Designing a minibinder for an HPr family phosphocarrier protein

The target is an HPr family phosphocarrier protein from Opitutaceae, or possibly one domain of it: MKTKIVRVPWPQGLHLLPAATIVRAAQRFRSSIHVRVGSRMSEATSILGLVVLCATLNTEVRIEIQGEDEREALHAVAACFESDPSTRP

The starting binder is: SKGKLFDIFIKFLVAADEAKSKKEMRKALKKSVEEAKKNVNGEDDEEELEKIEKQHDIFKKFVEEKFPDDPGMKFFLKIFEEFVEEVKKIVKSQ

Predicted starting complex, target first:
């Protein structure tokens, strides 16, 4: 099991566009990927589960990953929090 | 992703959220349903539909709990439900 804390970098928070980016990244892996904000949690493959976490700018988010490809999955999902999704394809 | 239906669903949600009018949301719905018709292939479509239906359940519960009297959220949920019903018809007709 791997965990990492990231911060929400988007002024509008974890809204549909960045959530879509996270889901697309998470879908590539076999690992179980969860995103946690305080006591709230969602599967990283659940676009509306992510949105309803209501994570605002600078909110700490815990990424929790378990599976055979967990190292690669962690890198990919964490990378989604490093850039502005409005400029991504 | 094996089928295209969930990807079409994601694109639909983003487009509907970015829409600035009811007319634009309905255009996003129409475009997305037509795209789904072109891309249904019978293989993983039922599994993809189940994933989409789970998303609808999540969002409906959220709107009912947090925004029960918000007409904009209710309209978005209506458009979402119409998308689900149209895709369901497409998948079940295969």
């Amino acid at each position: 099991m791997k965990t990492k804390i990231v911060r929400v970098p988007w002024p509008q928070g974890l809204h549909l566009l960045p959530a879509a980016t996270i889901v697309r990244a998470a879908q590539r892996f076999r690992s179980s990927i969860h995103v946690r904000v305080g006591s709230r949690m969602s599967e990283a493959t659940s676009i509306l589960g992510l949105v309803v976490l209501c994570a605002t700018l600078n909110t700490e988010v815990r990424i929790e990953i378990q599976g055979e490809d967990e190292r690669e999955a962690l890198h990919a999902v964490a990378a989604c929090f490093e850039s502005d999704p409005s400029t991504r394809p | 992703s094996k089928g295209k239906l969930f990807d079409i669903f994601i694109k639909f949600l983003v487009a509907a959220d970015e829409a600035k009018s009811k007319k634009e949301m309905r255009k996003a719905l129409k475009k997305s349903v037509e795209e789904a018709k072109k891309n249904v292939n019978g293989e993983d479509d039922e599994e993809e539909l189940e994933k989409i239906e789970k998303q609808h359940d999540i969002f409906k519960k959220f709107v009912e709990e947090k925004f029960p009297d918000d007409p904009g959220m209710k309209f978005f949920l209506k458009i979402f439900e119409e998308f689900v019903e149209e895709v369901k018809k497409i998948v079940k007709s295969q």

All structures and binding effects described here are computed predictions, not measurements.

How would binding shift with Ile10→Val, at a position in the binder's first helix that rests against the target's Ala20 and Ile47? It would likely weaken. Valine reaches both residues but is one carbon smaller, so it probably fills the space less snugly. The starting design remains the running best.

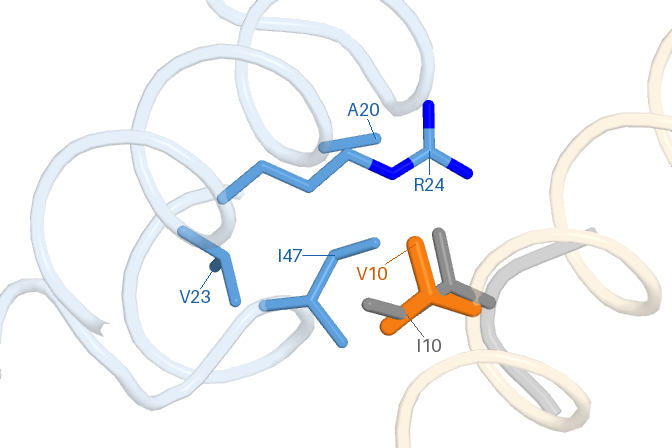
Ile10→Val near the target's Ala20, Val23, Arg24 and Ile47, with the old side chain gray, the new one orange and target residues blue. Here and below, any dashes link polar atoms that lie close in one sampled model; some don't hold up in repeat predictions, and the text doesn't count them.

What consequence does Phe80→Leu have, given that this ring in the binder's fourth helix meets the target's Leu48? Predicted binding becomes weaker, and the mutation is dropped. Leucine only grazes Leu48. The binder's Phe6 gains contact with the target's Gln27, but its Ile10, Leu13 and Ile58 each lose a hydrophobic partner, suggesting that the ring helps seat the surrounding side chains.

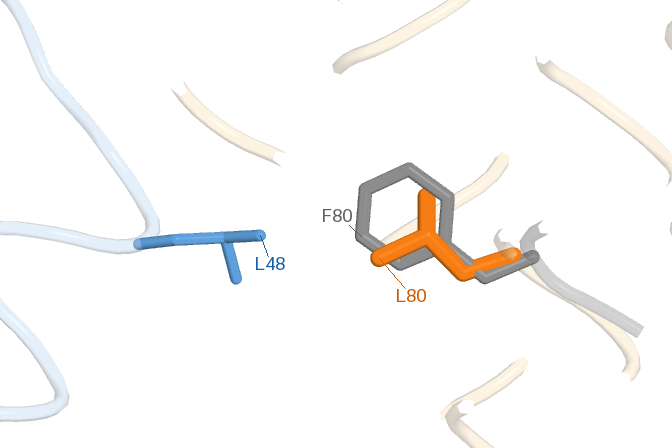
Phe80→Leu beside the target's Leu48.

Suppose Asp7→Ala + Gln55→Glu were present. Asp7 forms a salt bridge with the target's Arg24, while Gln55, in the third helix, lies against the target's Ser46 and Leu48 and hydrogen-bonds to Ser46 and the backbone of Ile47 and Leu48. Would this be a poorer binder? No, it is predicted to be about as good, and the running best stands. Ala7 has no lasting contact, and Glu55 keeps all but the bond to Ile47. The salt bridge may be dispensable, or the two mutations may offset each other.

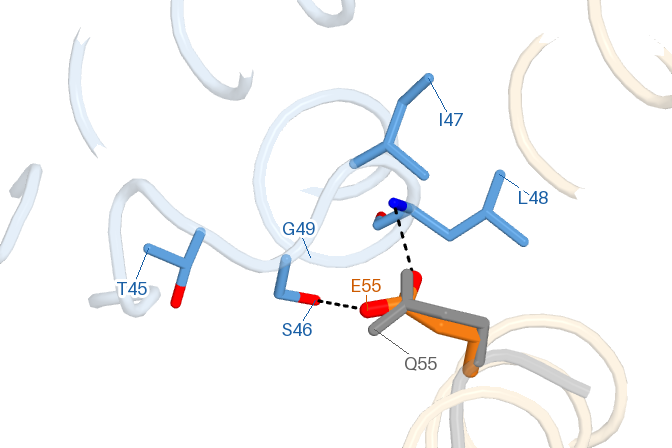
Gln55→Glu beside the target's Thr45 to Gly49.

How would binding shift with Phe6→Asn + Gln55→Tyr, replacing both the hydrogen-bonding glutamine and a first-helix ring that brushes the target's Val23, Gln27 and Thr45? It would likely weaken greatly, so neither is kept. The variant cannot be placed reliably on the target. Tyrosine may be too bulky for the site by Ser46, but its effect cannot be separated from that of Asn6.

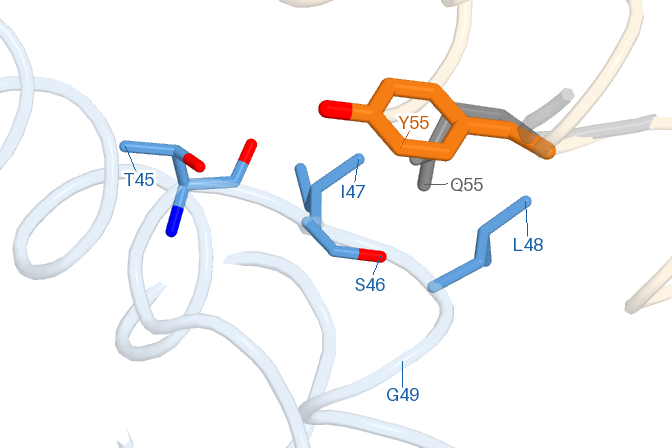
Gln55→Tyr, laid onto the earlier design's pose, beside the target's Thr45 to Gly49.

What follows from Gly3→Asn + Asp7→Asn, which alters a loop glycine with no stable target contact and the aspartate paired with Arg24? Predicted binding becomes stronger, and this variant becomes the running best. Asn3 lies against the target's Gln27, while Asn7 hydrogen-bonds to Gln27 and still touches Arg24. Engaging Gln27 seems to outweigh the lost salt bridge, though neither mutation can be credited alone.

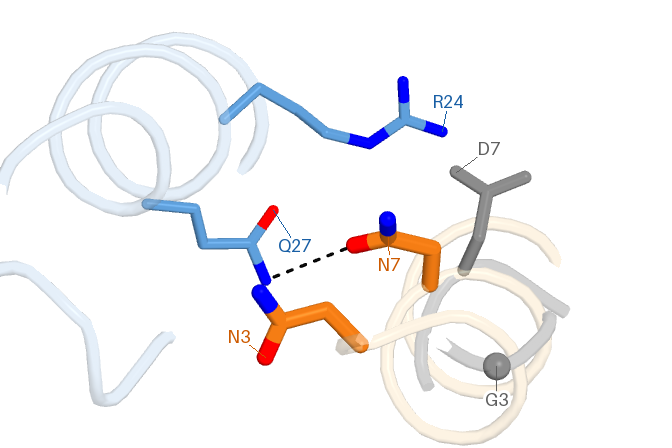
Gly3→Asn and Asp7→Asn with the target's Arg24 and Gln27.

Suppose Asn3→Gln lengthened that loop residue next to the target's Gln27. Would the binder be poorer? Yes, according to the prediction, so Asn3 stays. Glutamine keeps the contact and even adds a hydrogen bond to Gln27, so the contacts do not explain the loss.

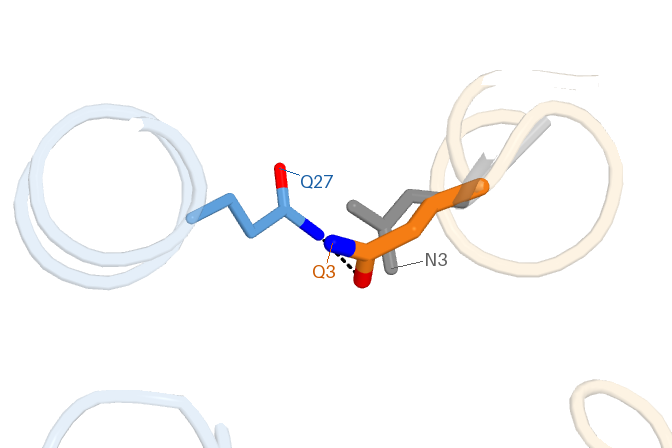
Asn3→Gln beside the target's Gln27.

How would binding shift with Phe62→Glu, where the third helix covers the target's Val52 and Cys54? It would likely become much weaker, and Phe62 is retained. No dependable arrangement of the complex emerges. Glutamate takes away a broad nonpolar surface and puts a charge against a hydrophobic patch, both probably costly.

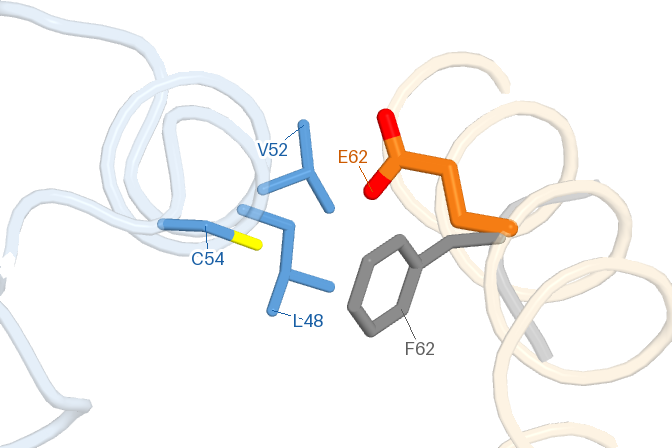
Phe62→Glu, laid onto the earlier design's pose, near the target's Leu48, Val52 and Cys54.

What is the consequence of Leu13→Ile + Phe59→Trp + Phe80→Tyr? All three original residues touch the target's Leu48, and Leu13 also meets its Leu16 and Ile47. Predicted binding becomes far weaker, and the set is discarded. The binder's position on the target is now uncertain. A reshaped side chain and two enlarged rings may overcrowd the cluster around Leu48, but no single culprit can be named.

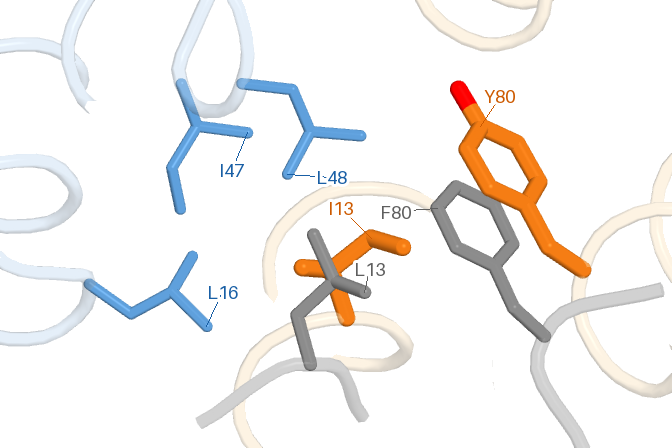
Leu13→Ile and Phe80→Tyr around the target's Leu16, Ile47 and Leu48.

Suppose Asn7→Gln + Phe62→Leu replaced the residue touching the target's Arg24 and Gln27 and the ring over its Val52 and Cys54. Would this make a poorer binder? Yes, a far poorer one in the prediction, and neither is adopted. Again there is no trustworthy model of the complex. Together with the glutamate result, this hints that position 62 needs a large ring, although Gln7 could equally be responsible.

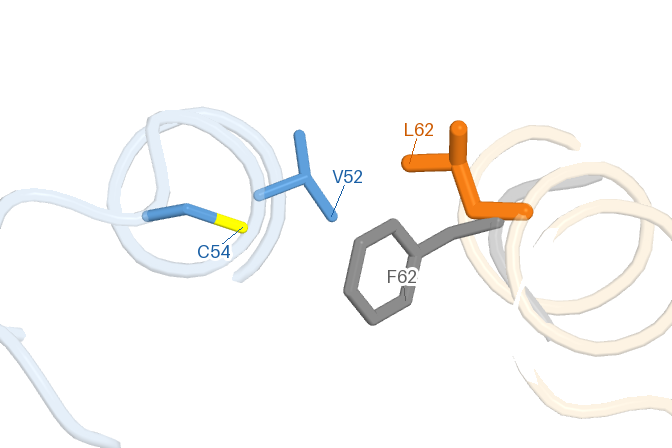
Phe62→Leu, laid onto the earlier design's pose, near the target's Val52 and Cys54.

How would binding shift if Gln55→Arg changed the residue bonded to the target's Ser46 and the backbone of Ile47 and Leu48? It would likely weaken sharply, so glutamine stays. The variant finds no convincing position on the target. Backbone NH groups at the start of a helix, as here, favor hydrogen-bond acceptors, and arginine offers donors, extra length and a positive charge.

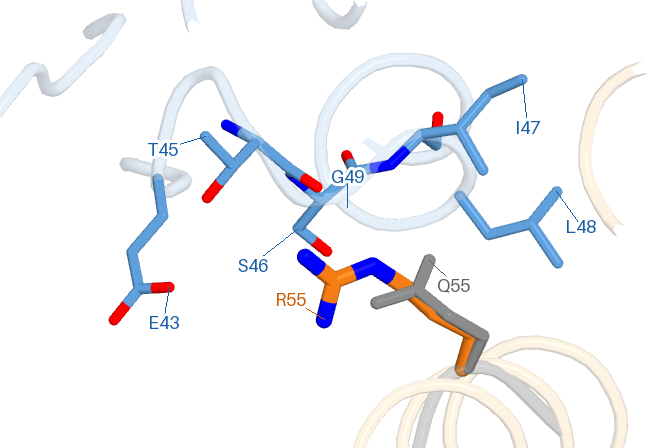
Gln55→Arg, laid onto the earlier design's pose, near the target's Glu43 and Thr45 to Gly49.

What does Phe6→Tyr do, at the ring that only skims the target's Val23, Gln27 and Thr45? Predicted binding becomes stronger, and Tyr6 joins the running best. It hydrogen-bonds to the backbone of the target's Thr45 and Ile47, although the binder's Leu13 loses touch with Ile47. The added hydroxyl probably anchors a ring that was only loosely engaged.

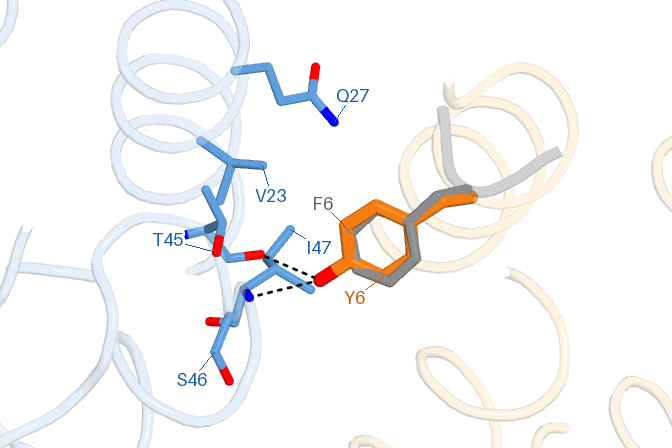
Phe6→Tyr among the target's Val23, Gln27, Thr45, Ser46 and Ile47.

Suppose Asn7→Leu replaced the amide that leans on the target's Arg24 and bonds to its Gln27. Would the binder be poorer? Yes, it is predicted to be much poorer, and Asn7 stays. Leucine makes only glancing contact with either residue. Since alanine was tolerated in an earlier pair, the trouble may be greasy bulk between polar neighbors as well as the missing hydrogen bond.

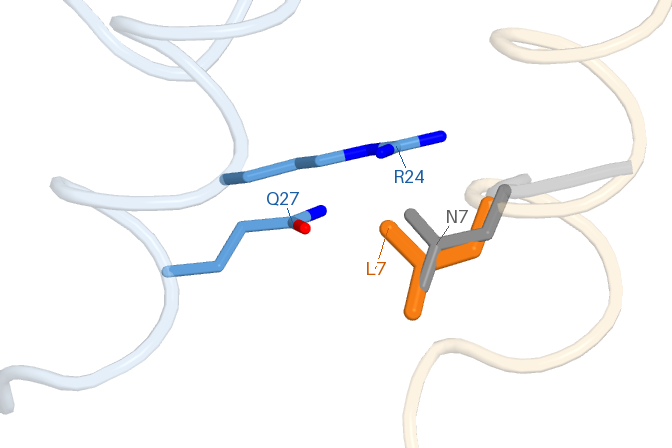
Asn7→Leu beside the target's Arg24 and Gln27.

How would binding shift with Ile10→Val + Ile58→Gln? Ile10 now meets the target's Ala20, Val23 and Ile47, and Ile58, in the third helix, meets its Leu48, Gly49 and Val52. Binding would likely weaken, so both isoleucines remain. Val10 misses Val23, Gln58 keeps only Val52, and the binder's Gln55 loses its bond to Ser46. Thinner hydrophobic coverage is a plausible cause, but Val10 was unfavorable alone, so the share due to Gln58 is unclear.

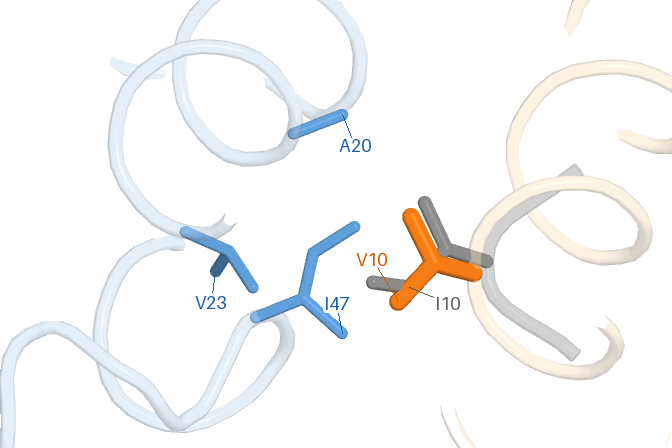
Ile10→Val near the target's Ala20, Val23 and Ile47.

What consequence does Gln55→Asp have for the residue bonded to the target's Ser46 and the backbone of Ile47 and Leu48? Predicted binding becomes stronger, making this the running best. Aspartate keeps the bonds to Ser46 and Leu48, though not to Ile47. The binder's Tyr6 and Val14 gain contact with the target's Val23 and Leu17 respectively, while Ile58 loses Leu48. A short, negatively charged acceptor probably suits the partial positive charge at the start of the target's helix.

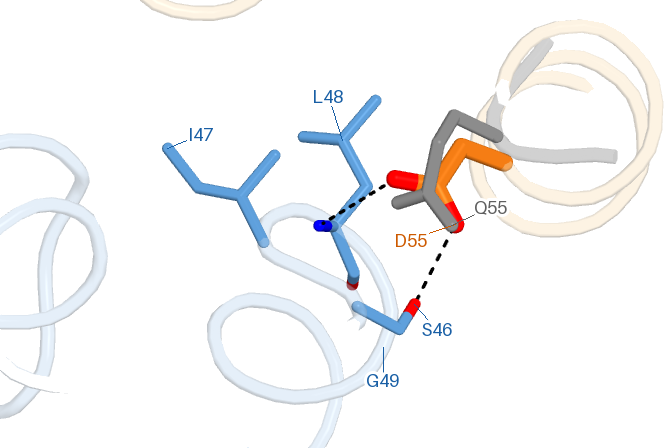
Gln55→Asp beside the target's Ser46 to Gly49.

Suppose Lys54→Arg altered the third-helix residue that forms a salt bridge with the target's Glu43. Would the binder be poorer? No, it is expected to be about as good, and lysine is kept. Arginine makes no persistent target contact, which suggests that this salt bridge contributes little.

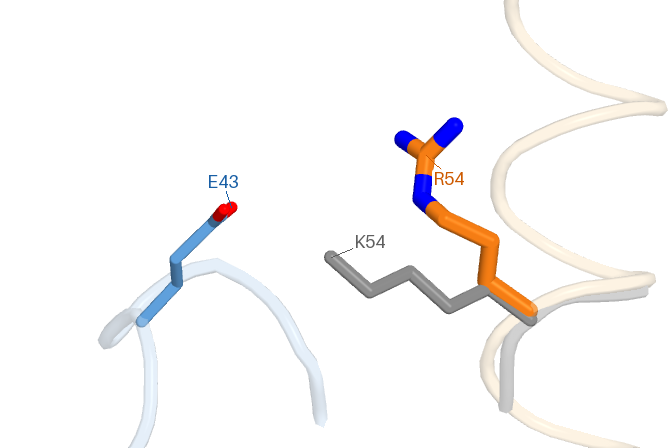
Lys54→Arg near the target's Glu43.

How would binding shift with Lys11→Asp + Phe80→Leu + Glu85→Lys? Lys11, in the first helix, grazes the target's Arg24, Phe80 touches its Leu48, and Glu85, in the fourth helix, has no stable target contact. Binding would probably strengthen, and all three enter the running best. Asp11 forms a salt bridge with Arg24, Leu80 hardly reaches Leu48, Lys85 stays out of contact, and Val14 loses the target's Leu17. Turning charge repulsion into attraction at position 11 is the likeliest reason, especially as Leu80 alone hurt the starting design, but no variant isolates it.

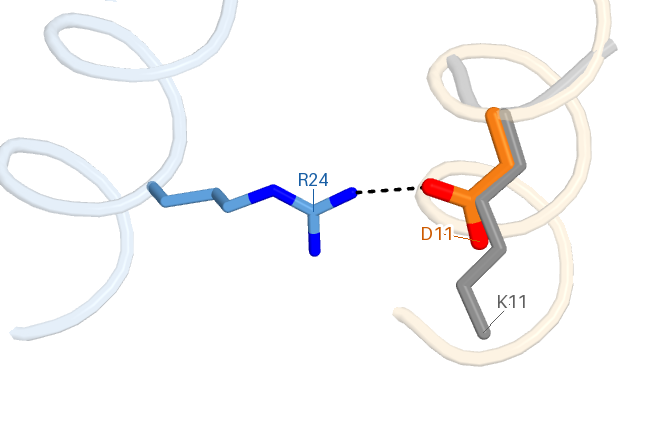
Lys11→Asp beside the target's Arg24.

What follows from Asp55→Leu, when the aspartate in the running best bonds to the target's Ser46 and the backbone of both Ile47 and Leu48? Predicted binding becomes far weaker, so Asp55 stays. Leucine touches only Leu48 and forms no hydrogen bonds. The binder's Phe9 gains contact with Leu48, but Asn3 parts from Gln27 and Lys54 from Glu43. With a similar size and no acceptor, leucine probably leaves the target's polar groups without a partner.

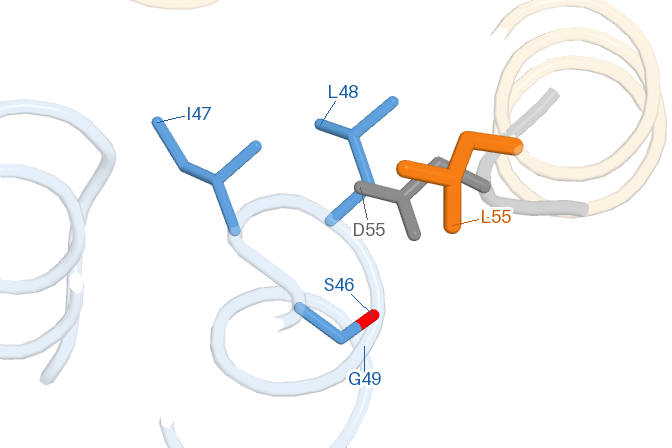
Asp55→Leu beside the target's Ser46 to Gly49.

Suppose Tyr6→Lys replaced the ring that rests on the target's Ile47 and bonds to the backbone of Thr45 and Ile47. Would the binder be poorer? Yes, in the prediction it is, and tyrosine is retained. Lysine keeps only the bond to Thr45, and new contacts from the binder's Asn7 and Ile10 to the target's Arg24 do not compensate. This site seems to reward a ring and a polar tip together.

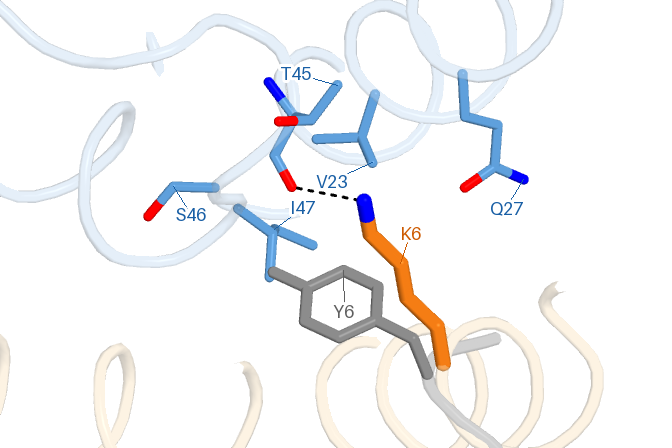
Tyr6→Lys among the target's Val23, Gln27, Thr45, Ser46 and Ile47.

The best design overall carries Gly3→Asn + Phe6→Tyr + Asp7→Asn + Lys11→Asp + Gln55→Asp + Phe80→Leu + Glu85→Lys. It is predicted to bind far better than the start, with a confidently modelled interface: SKNKLYNIFIDFLVAADEAKSKKEMRKALKKSVEEAKKNVNGEDDEEELEKIEKDHDIFKKFVEEKFPDDPGMKFFLKILEEFVKEVKKIVKSQ

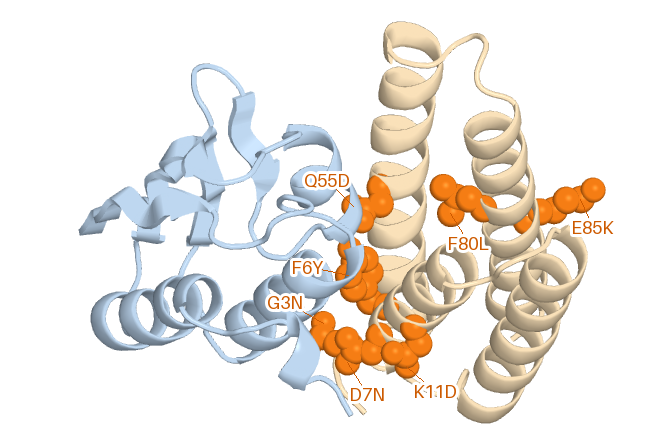
The final complex, with the target pale blue, the binder pale orange and side chains that differ from the start as orange spheres.

What does this target want from a binder? The predictions favor close hydrophobic coverage from the first and third helices. The binder's Ile10 covers the target's Ala20, Val23 and Ile47, its Leu13 and Phe59 meet Leu48, its Ile58 meets Val52, and its Phe62 covers Val52 and Cys54. They also favor two polar anchors: a short acceptor at binder position 55, ideally aspartate, for Ser46 and the neighboring backbone, and tyrosine at position 6 for the backbone of Thr45 and Ile47.

With less certainty, since these changes came in groups, they favor asparagines at positions 3 and 7 facing the target's Gln27, and aspartate at position 11 facing its Arg24. They disfavor arginine or leucine at 55, glutamate at 62, leucine at 7, lysine at 6, valine at 10, glutamine at 3, and possibly added bulk around the target's Leu48.